# An antibody Fv against NIF3

The target is NGG1p interacting factor 3 protein (NIF3) from Actinomycetes.

Target sequence: MTSARPDAPGSEGSRPLAPDASPPGRPTRSSGPLDVLVFYSPVEATETVLAAVFAAGAGAIGDYTECAWLVEGSGRFRPGSGARPAIGQVGELEELPEHRVEVVLPRHRRREVVAALRAAHPYEEPAFHVLETADIDPA

Starting Fv, with VH and VL each numbered sequentially: VH: EVQLVESGGGLVQPGGSLRLSCAASGYTFSIYIIHWVRQAPGKGLEWVARVFTSSGSTSYNQKFKGRFTLSVDNSKNTAYLQMNSLRAEDTAVYYCARTHLQWWGQGTLVTVSS VL: DIQMTQSPSSLSASVGDRVTITCRSSQSLEDPLGISLLHWYQQKPGKAPKLLIYTTIILQSGVPSRFSGSGSGTDFTLTISSLQPEDFATYFCSQNLGGSTTFGQGTKVEIK

All structures and outcomes described here are computed predictions, and none has been measured experimentally.

## VH S59->N and VL T55->R

This mutant's predicted interface is far worse than that of the parent, the best design so far. VH S59 only grazes target S81 and A83, whereas VL T55 rests against target A115 and R118. An arginine there may crowd the helix and repel R118, but the mutant has no reliable pose to confirm this.

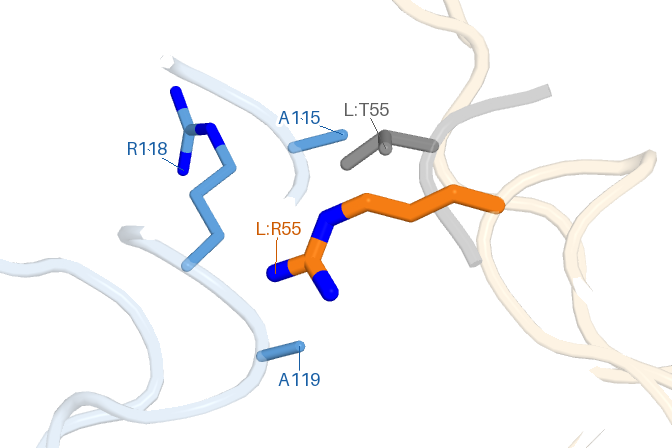
VL T55->R beside target A115, R118 and A119, with the old side chain gray, the new one orange and the target blue. Dashes in these pictures mark polar contacts in a single prediction; the description keeps to bonds found in a majority of the models.

## VH S55->L and VL D31->L

With these two leucines in place, predicted binding is far weaker. In the parent, VH S55 hydrogen-bonds to target E94 and VL D31 forms a salt bridge with target R118. Leucine's side chain can supply neither interaction, and no convincing complex emerges.

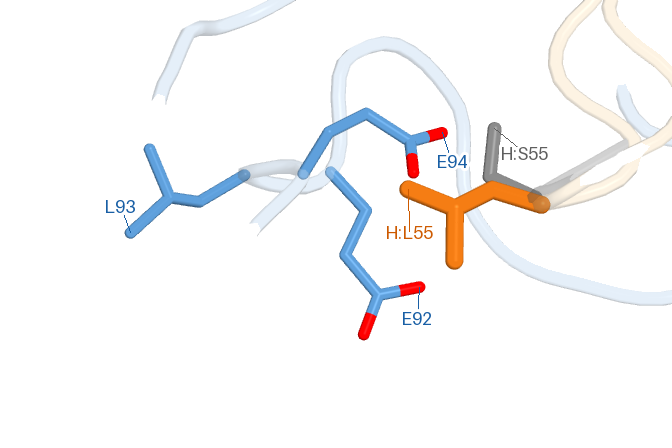
VH S55->L near target E92, L93 and E94, with the mutant laid onto the parent's pose.

## VH H100->K and VL T55->M

In this mutant, the modelled interaction is greatly weakened and the pose uncertain. VH H100 normally hydrogen-bonds to the backbone of target R118 and H121, which a long, flexible lysine may struggle to reproduce. Methionine also adds bulk where VL T55 meets the helix, so either mutation could be responsible.

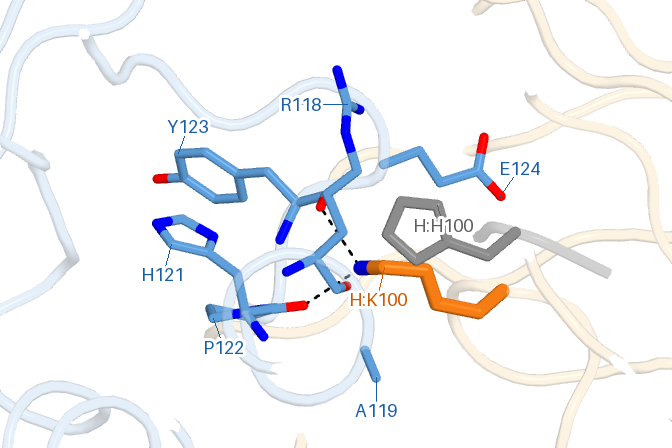
VH H100->K beside target R118, A119 and H121 to E124.

## VL I57->F and VL I58->L

This complex is predicted to bind far more tightly than the parent. VL F57 keeps the isoleucine's contacts with target R111 and E112 and also reaches A115. VL L58 retains target A115 but leaves E112. Elsewhere, the backbone of VL G99 gains a hydrogen bond to target E125. The broad ring plausibly covers the helix better, although the mutations share the credit. Both are carried forward.

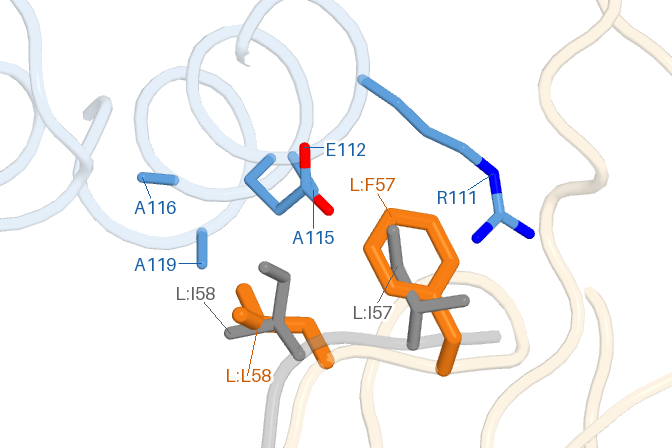
VL I57->F and VL I58->L against target R111, E112, A115, A116 and A119.

## VH T99->S and VL Y54->R

If these mutations are introduced, binding is expected to weaken. VH S99 keeps the hydrogen bond to the target P122 backbone but, lacking threonine's methyl group, loses its packing on P122, Y123 and E124. VL R54 gains a hydrogen bond to the target A119 backbone and gives up R118. VL L58 also loses target A115. The added polar contact apparently cannot offset the lost packing, and the parent stays.

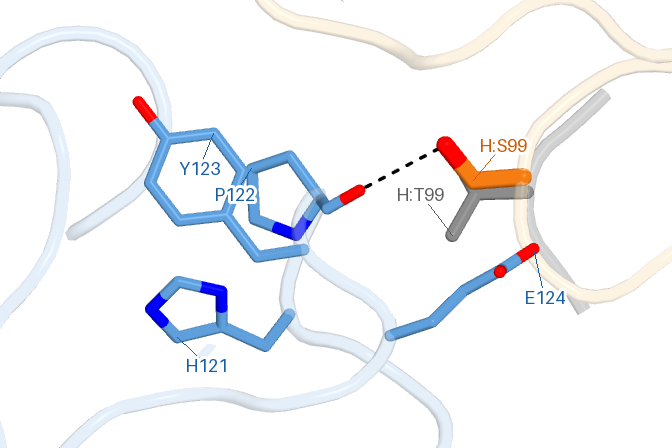
VH T99->S beside target H121, P122, Y123 and E124.

## VH Y32->F and VH R50->E

The predicted interface is far poorer than the parent's, with no dependable pose. VH Y32 lies against target P122, a contact phenylalanine could probably keep. The likelier cause is VH E50, which replaces a salt bridge to target E124 with a pair of like charges.

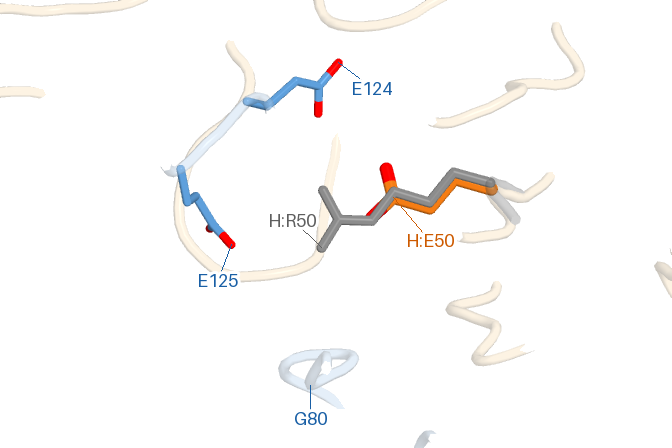
VH R50->E near target G80, E124 and E125, with the mutant laid onto the parent's pose.

## VH T99->M

With this methionine in place, predicted binding is far weaker and the pose unresolved. Methionine lacks the hydroxyl suited to bonding with the target P122 backbone, and it is probably too long for the space beside Y123 and E124. Together with the serine mutant, this suggests that both threonine's shape and its polarity matter.

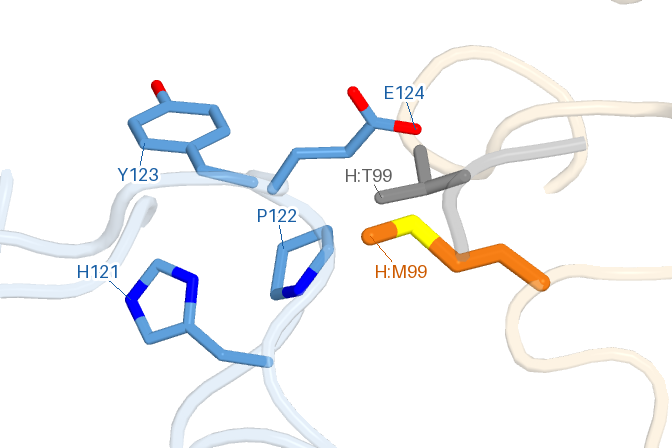
VH T99->M beside target H121, P122, Y123 and E124.

## VH I33->M and VL F57->I

In this mutant, the computed interaction is weakened. VH M33 still touches target E124, but VL I57 makes none of phenylalanine's steady contacts with the helix. The pose shifts, and VH S54 and S55 lose their hydrogen bonds to target E94. The result supports the aromatic ring without isolating its effect.

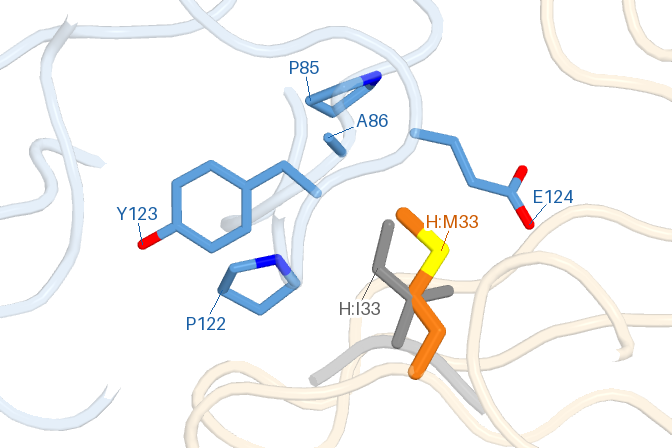
VH I33->M near target P85, A86, P122, Y123 and E124.

## VH S54->E and VL G98->Q

This complex is predicted to bind about as tightly as the parent. In a shifted pose, VH E54 leaves the like-charged target E94 and rests on I87, while VH F52 picks up target R84, P85 and A86. VH S55 also loses E94, and VL Q98 lacks even glycine's slight contact with target E125. Gains and losses seem to cancel, and the parent is retained.

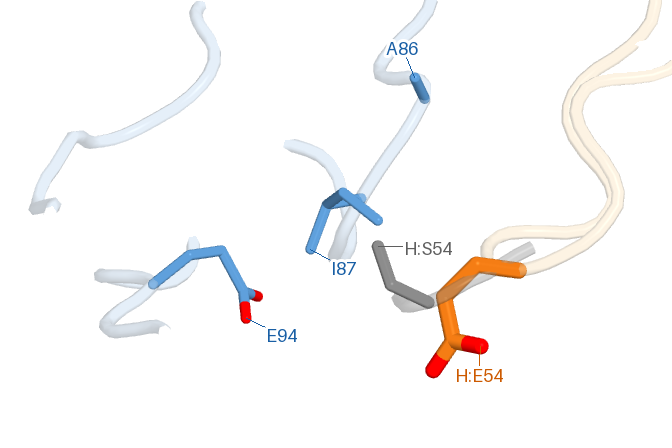
VH S54->E near target A86, I87 and E94.

## VH S59->D and VL L33->G

If this pair is introduced, binding is expected to stay about the same. VH D59 forms a salt bridge with target R84 where serine had no steady contact, but VL G33 gives up leucine's packing on target F128. As the pose moves, VH S54 and S55 trade hydrogen bonds to target E94 for bonds to the A86 and P85 backbone. Neither mutation is kept.

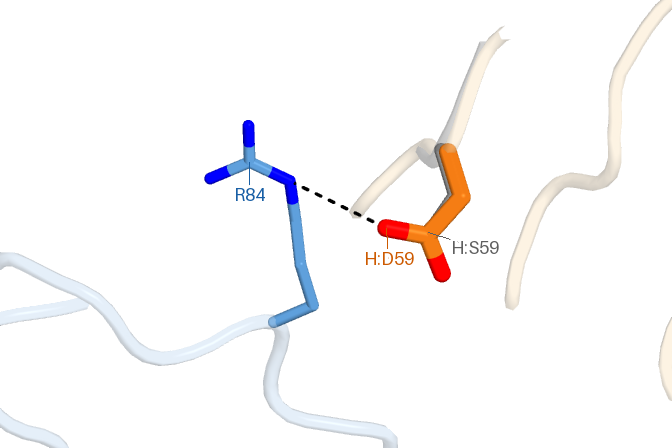
VH S59->D beside target R84, with the parent laid onto the new pose.

## VL N96->E

The predicted interface is worse than the parent's. VL N96 only brushes target E124, and glutamate brings a negative charge close to both E124 and E125. Repulsion may explain the shifted pose, in which VH S54 and S55 lose their bonds to target E94, although VH H100 gains one to the Y123 backbone.

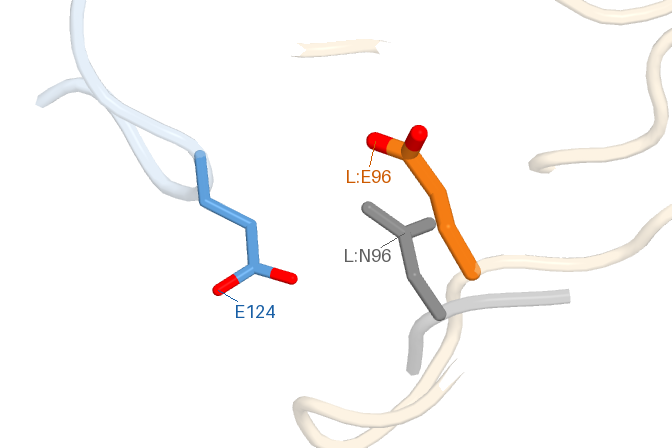
VL N96->E beside target E124.

## VH H35->G and VH H100->Y

With both histidines replaced, predicted binding is far weaker, and the Fv cannot be placed reliably. Glycine removes the hydrogen bond from VH H35 to target E124. Tyrosine puts a larger ring where VH H100 bonds to the backbone of target R118, A119 and H121. Either could disrupt this polar cluster.

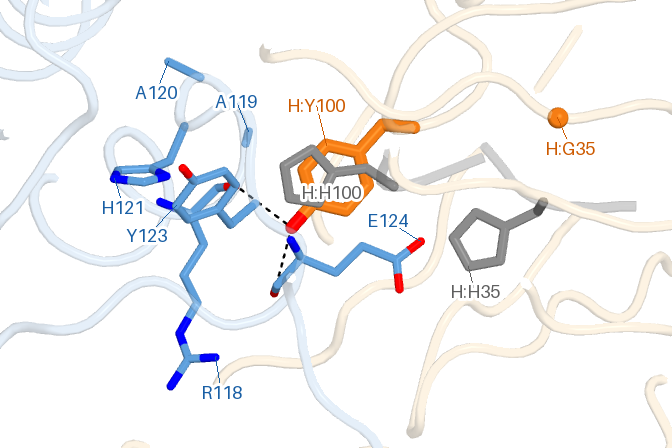
VH H100->Y and VH H35->G near target R118 to H121, Y123 and E124.

## VH H100->R and VL L58->I

In this mutant, the modelled interaction is much weakened and no clear pose is found. Arginine can donate hydrogen bonds but, like lysine, may be too long to deliver them to the nearby target backbone. Restoring isoleucine at VL 58, beside target A115, is the more conservative change, though its effect is not separated.

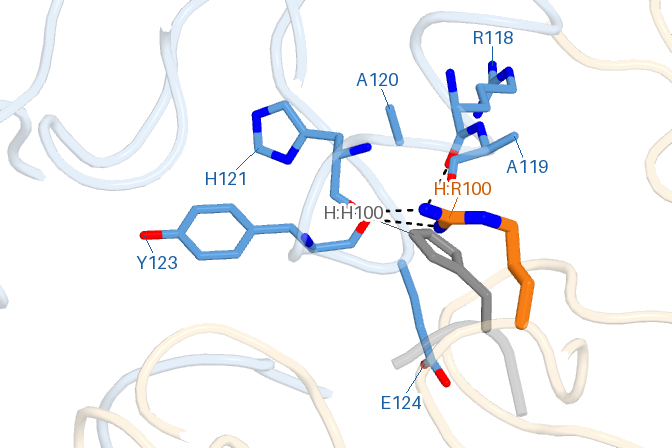
VH H100->R beside target R118 to H121, Y123 and E124.

## VH S54->P

This complex is predicted to bind more tightly than the parent. Proline exchanges serine's hydrogen bond to target E94 for packing on L96. The pose shifts, bringing VH F52 onto target Y123 while VH S57 leaves target P79 and VL I35 leaves target V114. As the glutamate mutant suggested, the E94 bond seems dispensable. Nonpolar contact, and perhaps a stiffer loop, appear to serve better, and the proline is carried forward.

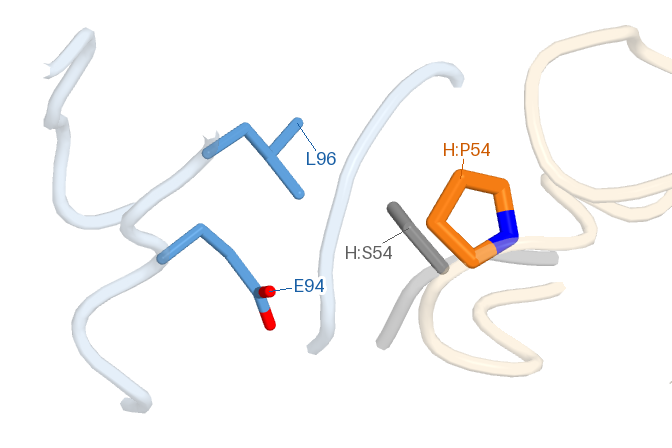
VH S54->P beside target E94 and L96.

## VH H100->M

If this methionine is introduced, binding is expected to weaken sharply, with no trustworthy pose. Its side chain cannot donate histidine's hydrogen bonds to the target backbone at the end of the helix. As a single mutation, it shows that VH 100 is sensitive in its own right.

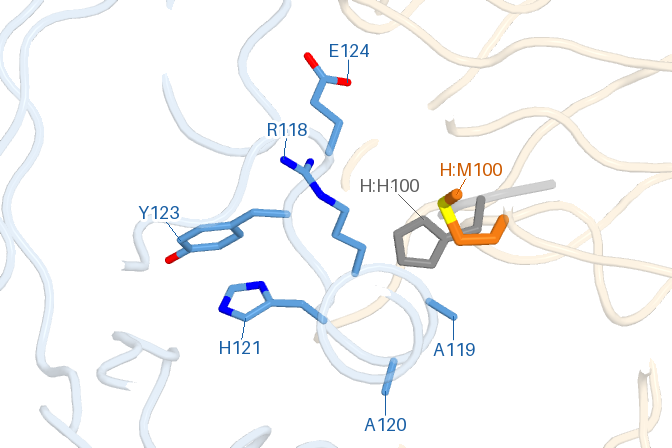
VH H100->M beside target R118 to H121, Y123 and E124.

## VH H100->N and VL Y54->T

The predicted interface is better than the parent's. VH N100 keeps the hydrogen bond to the target R118 backbone and its own backbone bond to target E124, but loses those to A119 and H121. VL T54 only grazes target A119, where tyrosine covered both R118 and A119. These reduced contacts do not explain the gain, and neither mutation can be credited alone. Asparagine may be tolerated because it is a compact hydrogen-bond donor. Both mutations are kept.

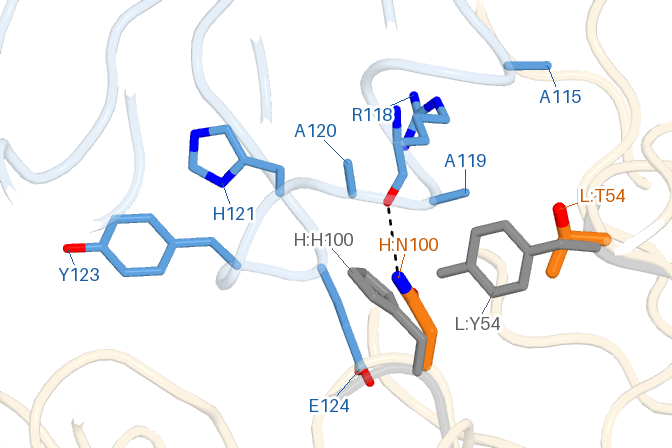
VH H100->N and VL Y54->T near target A115, R118 to H121, Y123 and E124.

## The resulting Fv

The best design carries VH S54->P, VH H100->N, VL Y54->T, VL I57->F and VL I58->L. Its predicted binding is far better than that of the starting Fv, and its interface is modelled with confidence.

Final sequence: VH: EVQLVESGGGLVQPGGSLRLSCAASGYTFSIYIIHWVRQAPGKGLEWVARVFTPSGSTSYNQKFKGRFTLSVDNSKNTAYLQMNSLRAEDTAVYYCARTNLQWWGQGTLVTVSS VL: DIQMTQSPSSLSASVGDRVTITCRSSQSLEDPLGISLLHWYQQKPGKAPKLLITTTFLLQSGVPSRFSGSGSGTDFTLTISSLQPEDFATYFCSQNLGGSTTFGQGTKVEIK

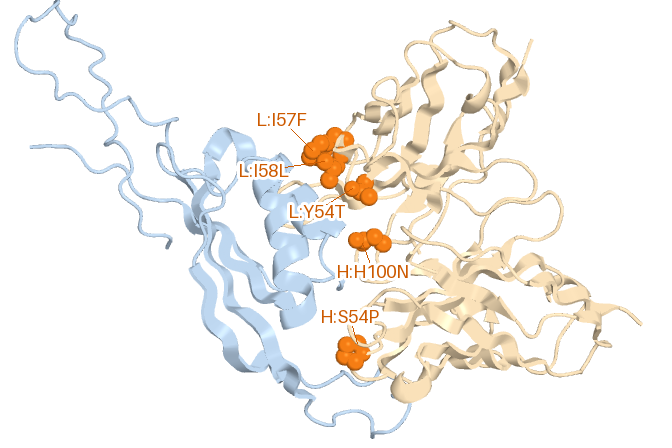
The whole final complex, with the target pale blue, the Fv pale orange and the side chains that differ from the start as orange spheres.

## What NIF3 asks of a binder

At the target loop from P122 to E125, the predictions favor positive and polar partners: VH R50 for E124 and E125, and VH H35 for E124. VH 99 suits threonine, which both packs and hydrogen-bonds. VH 100 suits a compact donor, asparagine or histidine, facing the target R118 backbone.

Along the target helix from R111 to A119, they favor nonpolar cover from VL F57 and L58, with VL D31 countering R118. On the neighboring strands, they favor an aromatic ring at VH 52 against target F77 and proline at VH 54 against target L96.

The predictions argue against acidic residues at VH 50 or VL 96 and long or bulky side chains at VH 99 or VH 100. Enlarging VL T55 also looks unfavorable, though that evidence, like much of the rest, comes from paired mutations.